# Nanobody edits against an HMA domain-containing protein

The target is an HMA domain-containing protein from Mycobacteriales.

Target sequence, possibly a single domain: MLPGTSHLHTLWGYGTYGLMRTTTVTVTGMSCGHCATSVREEITEIPGVRSVDVDLASGSVTIDSDSVLEAAAIKTAVKDAGYQLAS

Starting nanobody sequence: DVQLVESGGGLVQPGGSLRLSCAYSGSIHRIRTIDWYRQAPGKERELVAGITINYVYGADSTNYADSVKGRFTISRDSAKNTVYLQMNSLKPEDTAVYYCNAKTRKHGEYYNYWGQGTQVTVSS

Here is the predicted structure of the unmutated complex.
């Protein structure tokens, strides 16, 4: 079994179209709703991203995507929104 | 904003090989395609090969001009933020300045960024 496949989700009862992955990162510096919207919008523009959920209280950002996302794309999206990934 | 830096050009004999590199940086998540173009003296710039970036591992797709199919291979190393053009079985007609191009998308608008170019010369 491949590492990192624990969150596979089947979209259809007859078969599977693509793999769904869930990636969670922590973003520092978000203090308001507008901050969360900016992060969500930038990450959503990455091809392959299906949905983004931001928890302002924890700084947690949960990303659903077609497969494993490239870390560099997440990093530059967060930076363009004005924030940083927790190291 | 995206920056592109080409390298790897040079002089090679017919039948030889070269590998070009295009290192990309900046707002890389906005990049949709990275393409190689070439321009020979007195000719218009022409598309050689391209890669469409999907930011999920293994999901990129590629395309080639008919004149280079089977001889050139485009690939990407996502860990190094670099696109390569492997050029095999080189011919004198492949002599040109090779340019890397990135197409980005921001708020529904498309932007082009170009590198400085790298010279490839194929002569006996």

All structures and binding changes described here are computed predictions, not laboratory measurements.

## R30→N and I53→L

In this binder, R30→N in CDR1 with I53→L in CDR2 is predicted to reduce binding sharply from the baseline, which is the starting design. Binder R30 forms salt bridges with target E42, E45 and D80, while I53 only grazes target P47. The variant has no reliable pose. Short, neutral asparagine cannot replace the charge pairing, which is the likelier cause.

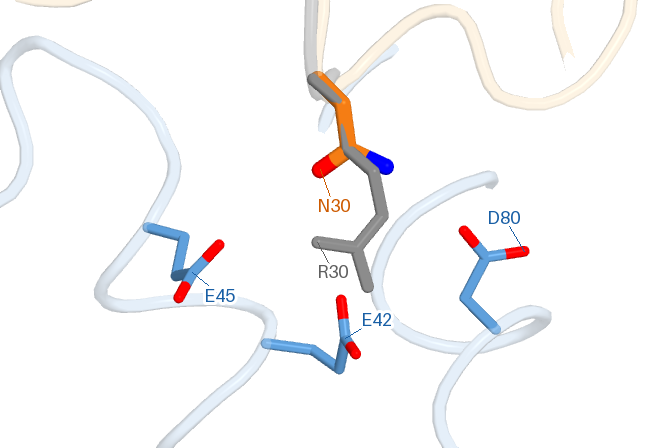
R30→N overlaid on the baseline pose, with the old side chain gray, the new one orange and target E42, E45 and D80 blue. Each close-up shows one of several predicted models, with close polar atoms joined by dashes; the text follows the consensus of the predictions, so the two can differ.

## G26→Y and V56→L

Looking at G26→Y in CDR1 with V56→L in CDR2, the predicted verdict is unfavorable. Binder residue 26 hardly reaches target T76 as either glycine or tyrosine. V56 rests against target S67, and the longer leucine also meets D66 and L69. These contacts do not explain the decline.

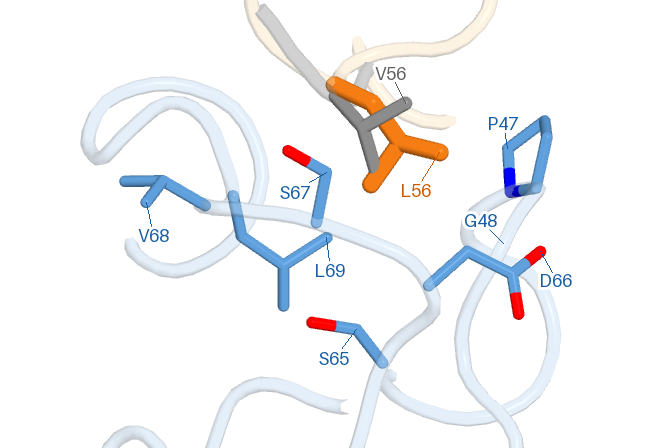
V56→L near target D66, S67, V68 and L69.

## G26→L and Y57→P

The modelled effect of G26→L with the CDR2 edit Y57→P is strongly negative. Binder G26 is peripheral, but Y57 lies along target V68, L69 and E70 and shares a backbone hydrogen bond with V68. The variant cannot be placed with confidence. Proline lacks an amide hydrogen and constrains the chain, so it may disrupt this backbone pairing.

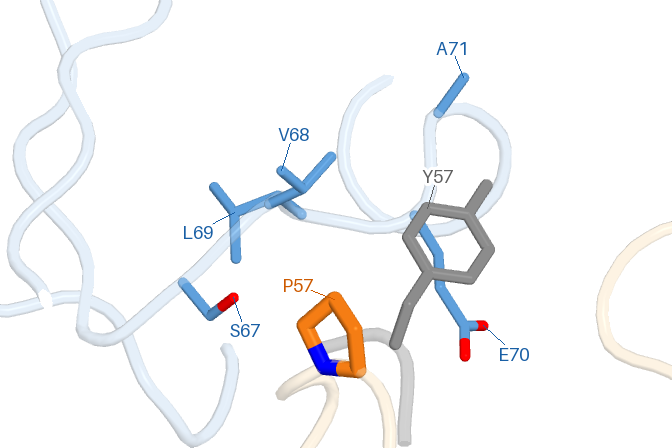
Y57→P overlaid on the baseline pose beside target V68, L69 and E70.

## I28→K and V56→L

The variant with I28→K and V56→L is expected to bind far worse than the baseline. Binder I28, in CDR1, sits against target A72 and T76, and V56 against target S67. No dependable pose remains after the edits. V56→L accompanies a smaller loss when paired with G26→Y, which suggests that charged lysine is poorly suited to this largely nonpolar helical patch.

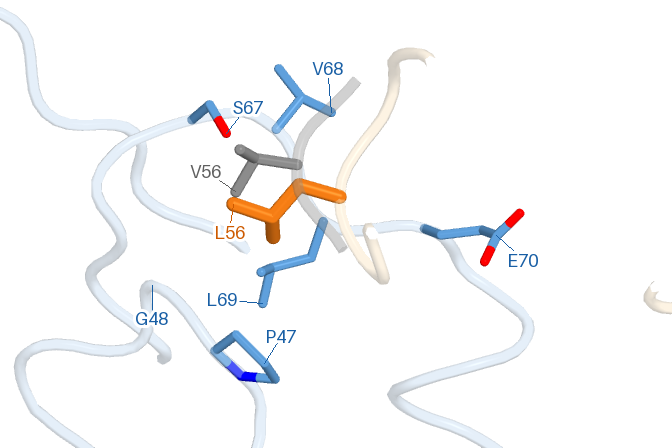
V56→L near target P47, S67, V68 and L69.

## Y55→N and Y57→H

In this binder, Y55→N with Y57→H greatly reduces predicted binding. Both CDR2 tyrosines pair with the target backbone, Y55 at target E70 and Y57 at target V68. Y55 also covers target I46, P47 and A73. The variant has no trustworthy pose, perhaps because smaller polar side chains supply too little packing to hold the loop in place.

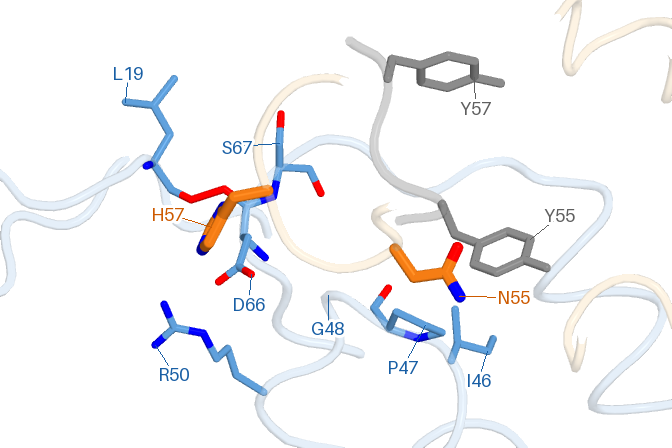
Y55→N and Y57→H overlaid on the baseline pose, with target I46, P47, G48 and S67.

## Y55→W and Y57→I

For Y55→W with Y57→I, the computed verdict is favorable, and both edits enter the baseline. Binder W55 keeps contact with target P47 and A73 and packs against E70 in place of I46. I57 retains target V68 and E70 but gives up L69. The backbone bonds at both positions persist. Elsewhere, binder H29 loses its hydrogen bond to the target A77 backbone, and binder S78 leaves target E70.

The broad indole may fit this surface better, and β-branched isoleucine may favor the extended backbone used in pairing. Neither edit can be credited alone.

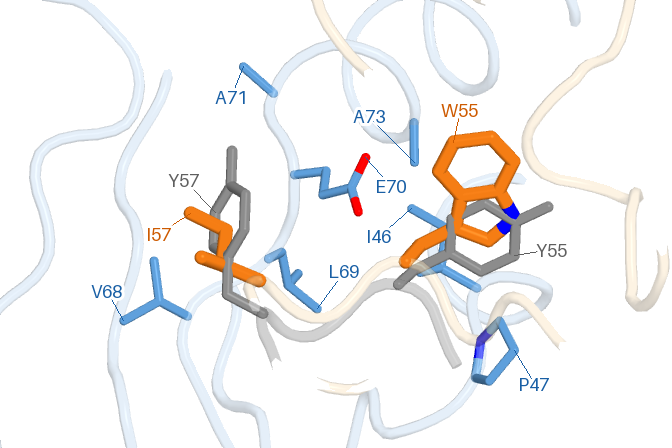
Y55→W and Y57→I with target I46, P47, V68, E70 and A73.

## S27→R and V56→I

The effect of S27→R with V56→I on predicted binding is strongly negative. Binder S27, in CDR1, hydrogen-bonds to target D80, and V56 touches target S67. The variant yields no reliable complex. Arginine complements aspartate in charge but may be too long here, and the extra bulk at binder position 56 could also contribute.

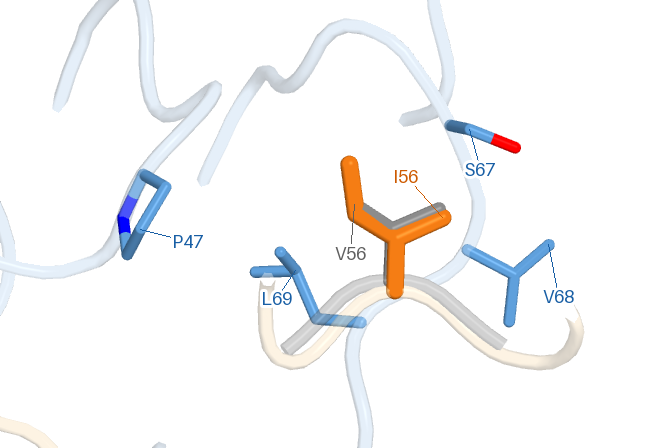
V56→I near target P47, S67, V68 and L69.

## S27→V and R32→K

The variant with the CDR1 edits S27→V and R32→K is modelled as a much worse binder than the baseline. Valine touches target D80 but lacks serine's hydrogen-bonding hydroxyl. Binder R32 bonds to the target E45 backbone and leans on P47, whereas lysine only brushes P47.

Binder I28 also loses target A72, H29 its backbone bond to target T76, and I57 its contact with target E70. A new backbone bond from binder N54 to target G48 and packing of W55 against target I46 apparently fail to compensate.

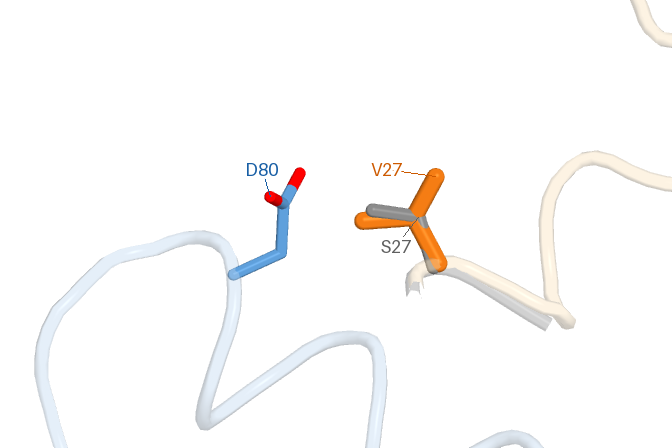
S27→V beside target D80.

## R32→K and K106→A

In this binder, R32→K with K106→A in CDR3 is predicted to reduce binding. K32 stays against target P47 but loses the bond to the E45 backbone, and binder residue 106 scarcely meets E45 in either form. W55 again gains target I46, while I57 loses target E70. Both K32 variants lack the E45 bond, suggesting that arginine's reach and guanidinium geometry matter beyond its charge.

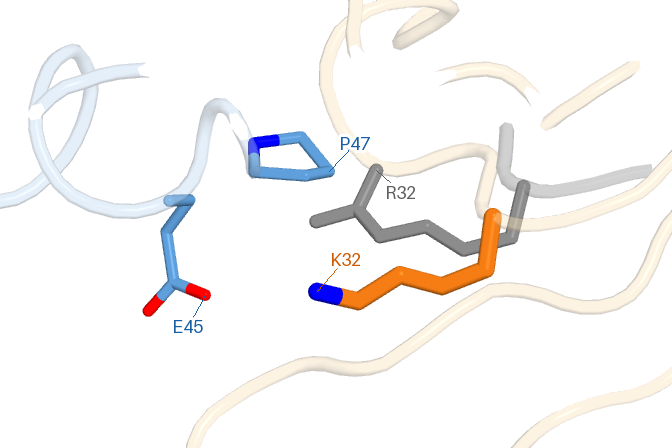
R32→K beside target E45 and P47.

## H29→F and H107→K

Looking at H29→F in CDR1 with H107→K in CDR3, the predicted verdict is favorable, and both edits are carried forward. Binder F29 gives up histidine's side-chain hydrogen bonds to target E42 and T76. It keeps the backbone bond to T76 and the packing against target I46, A73, T76, A77 and D80, and adds packing against E42 and E45. Binder K107 makes a backbone hydrogen bond with target E45, which H107 only grazes. Binder I28 loses target A72.

The site around binder position 29 appears to welcome a nonpolar ring despite its acidic rim, although the CDR3 edit could account for some or all of the gain.

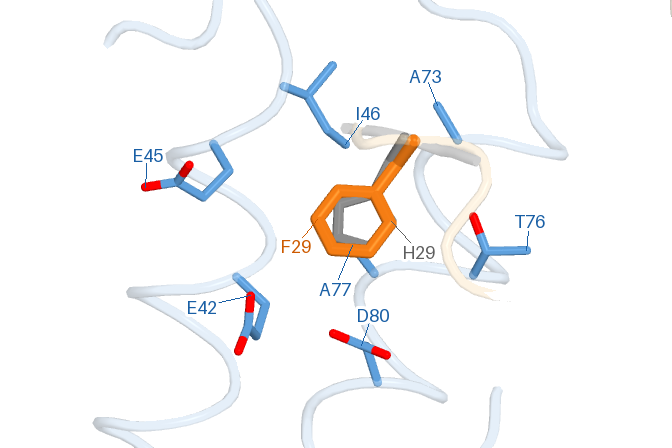
H29→F among target E42, E45, I46, A73, T76, A77 and D80.

## F29→I and V56→A

The computed effect of F29→I with V56→A is strongly negative. Binder I29 reaches only target E45, I46 and A73, and A56 merely skims the target loop from S67 to E70. Binder S27 and R30 lose their bonds to target D80, and R32 its bond to target E45. W55 gains packing against target P47 and binder S78 a hydrogen bond to target E70. Isoleucine probably fills the site too poorly to keep its CDR1 neighbors seated.

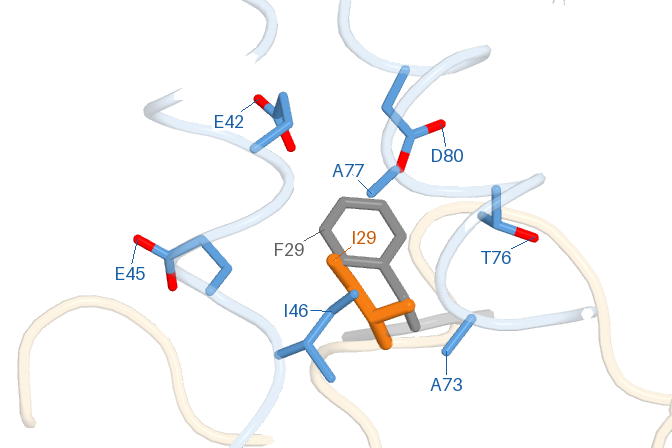
F29→I among target E45, I46, A73, T76 and D80.

## N54→W and I57→R

The variant with the CDR2 edits N54→W and I57→R is predicted to bind far worse than the baseline. Binder residue 54 contacts target P47 either way. R57 keeps the backbone bond and packing with target V68, but loses E70 rather than forming a salt bridge with it. F29 loses its backbone bond to target T76, although binder I28, W55 and S78 gain contacts with target A72, P47 and E70, respectively. The larger side chains may shift the binder unfavorably.

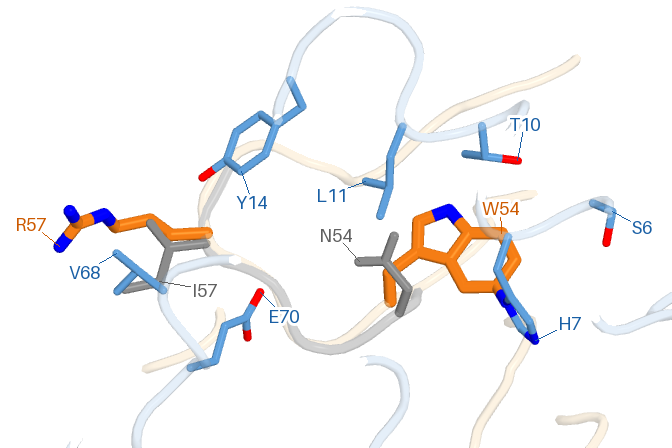
I57→R and N54→W, with the baseline binder overlaid on the new pose, near target L11, Y14, V68 and E70.

## S27→A and I57→L

In this binder, S27→A with I57→L sharply reduces modelled binding. Neither new residue holds a stable contact, so the hydrogen bond to target D80 disappears along with the contacts at target V68 and E70. Alanine lacks the hydroxyl and leucine lacks β-branching, so these seemingly conservative edits may loosen CDR1 and CDR2 together.

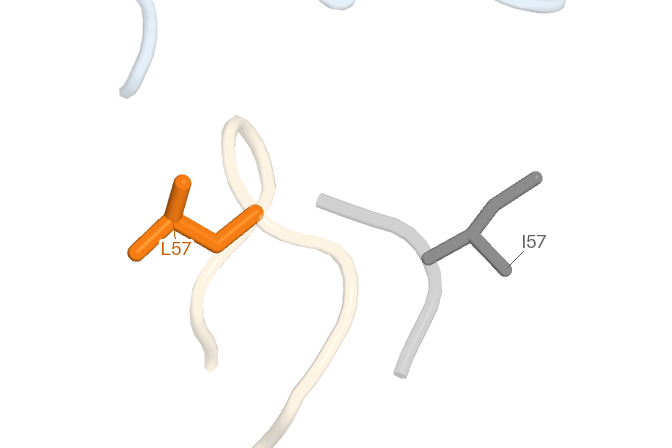
I57→L, with the baseline binder overlaid on the new pose and no target residue near enough to draw.

## F29→H and W55→Y

For F29→H with W55→Y, which restore the starting residues, the predicted verdict is strongly unfavorable. Binder H29 regains hydrogen bonds to target E42 and T76 but lacks F29's backbone bond to T76 and packing against E45. Y55 keeps its backbone pairing and trades packing against target E70 for I46 and P47. Binder I28, N54 and S78 gain target A72, G48 and E70, respectively, while I57 loses E70. The more hydrophobic rings, taken together, appear to be worth more than the added polar contacts.

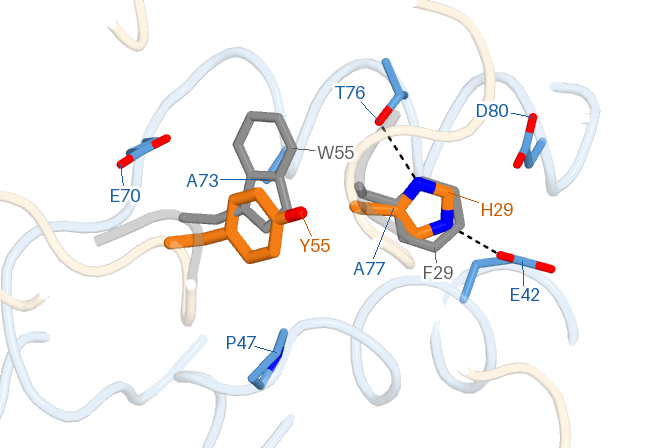
F29→H and W55→Y with target E42, P47, E70, A73 and T76.

## I28→V and F29→R

The expected effect of I28→V with F29→R is strongly negative. Binder I28 rests on target T76, and F29 sits between the target helices near I46, A73 and A77. No credible pose emerges for the variant. Placing charged arginine on that nonpolar floor is probably more disruptive than shortening I28, despite the acidic residues nearby.

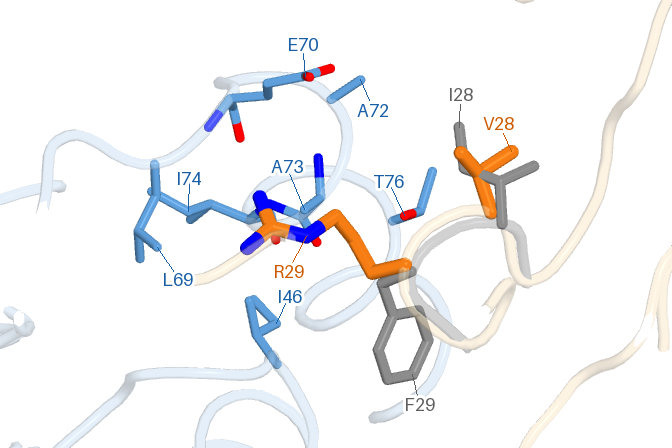
F29→R and I28→V overlaid on the baseline pose near target I46, A72, A73 and T76.

## I28→T and I57→G

The variant with I28→T and I57→G is computed to be a much worse binder than the baseline, and its placement is uncertain. Threonine offers a smaller, more polar surface to target T76. Glycine removes the side chain that meets target V68 and E70, and its flexibility may also weaken the backbone pairing.

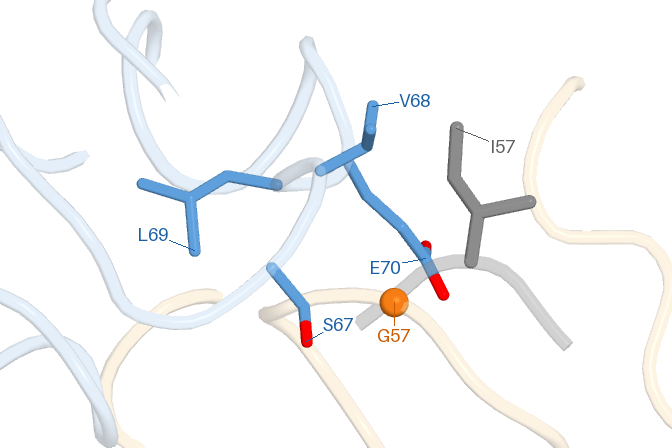
I57→G overlaid on the baseline pose along target S67 to E70.

## I28→R and F29→I

In this binder, I28→R with F29→I is predicted to reduce binding greatly, leaving no reliable pose. The edits put a charge beside target T76 and remove the ring that spans target E42, I46 and D80. The result agrees with the earlier variants containing I28→K or F29→I, so both edits may contribute.

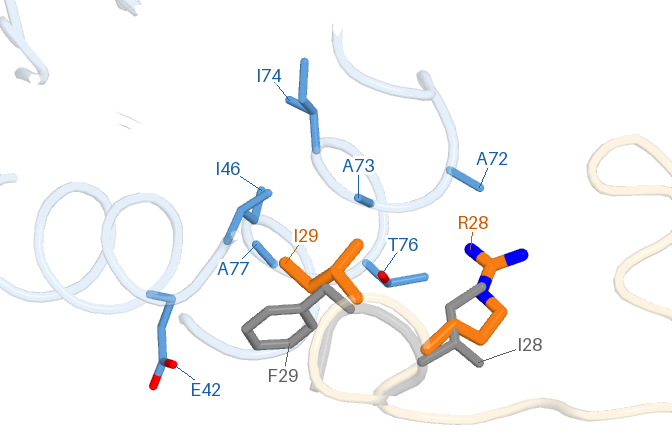
F29→I and I28→R overlaid on the baseline pose near target E42, I46, A73 and T76.

## R30→E and I57→T

Looking at R30→E with I57→T, the modelled verdict is strongly unfavorable. The variant cannot be positioned confidently. Glutamate would face target E42, E45 and D80, probably turning R30's salt bridges into repulsion. Threonine retains β-branching but offers less nonpolar surface to target V68.

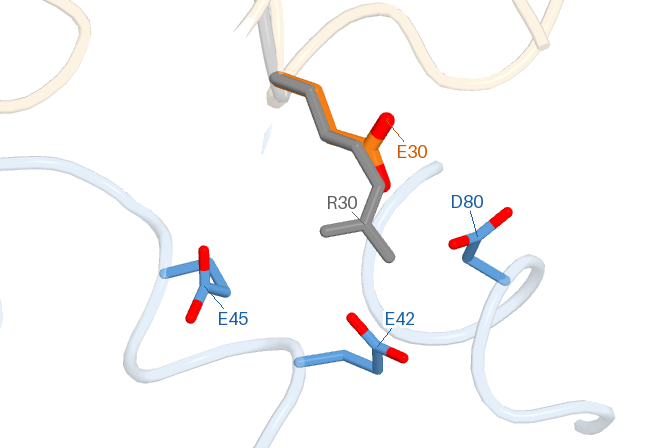
R30→E overlaid on the baseline pose beside target E42, E45 and D80.

## Y55→W, Y57→I, H29→F and H107→K combined

The best design carries these four edits. It is predicted to bind far better than the starting nanobody, and its interface is modelled with confidence.

Final sequence: DVQLVESGGGLVQPGGSLRLSCAYSGSIFRIRTIDWYRQAPGKERELVAGITINWVIGADSTNYADSVKGRFTISRDSAKNTVYLQMNSLKPEDTAVYYCNAKTRKKGEYYNYWGQGTQVTVSS

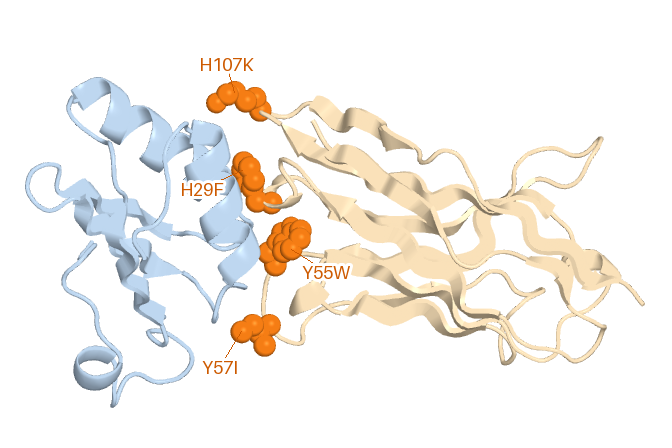
The final complex, with the target pale blue, the binder pale orange and the side chains that differ from the start as orange spheres.

## What the predictions favor for this target

Because every variant pairs two edits, preferences at single positions are inferences.

At the target helices, the predictions favor a nonpolar aromatic ring at binder position 29, covering target I46, A73 and A77, with hydrophobic I28 against target T76. Polar binder residues engage the acidic rim: R30 bridges target E42, E45 and D80, the small hydroxyl of S27 meets target D80, and R32 reaches the target E45 backbone. K107 adds a backbone hydrogen bond from CDR3.

Along the target loop from S67 to E70, they favor backbone pairing through binder positions 55 and 57, with a large aromatic such as tryptophan at 55 and isoleucine at 57. No variant that replaces binder V56 improves on its baseline. Framework R76 forms a salt bridge with target E70, although binder D60 leaves a like charge nearby.

The predictions argue against neutralizing or reversing the charge at binder position 30, removing the hydroxyl at 27, substituting lysine at 32, placing positive charges at 28 or 29, and losing the ring at 29 or 55. At 57, they disfavor proline, glycine, polar or charged side chains, and even leucine in the pairing tried.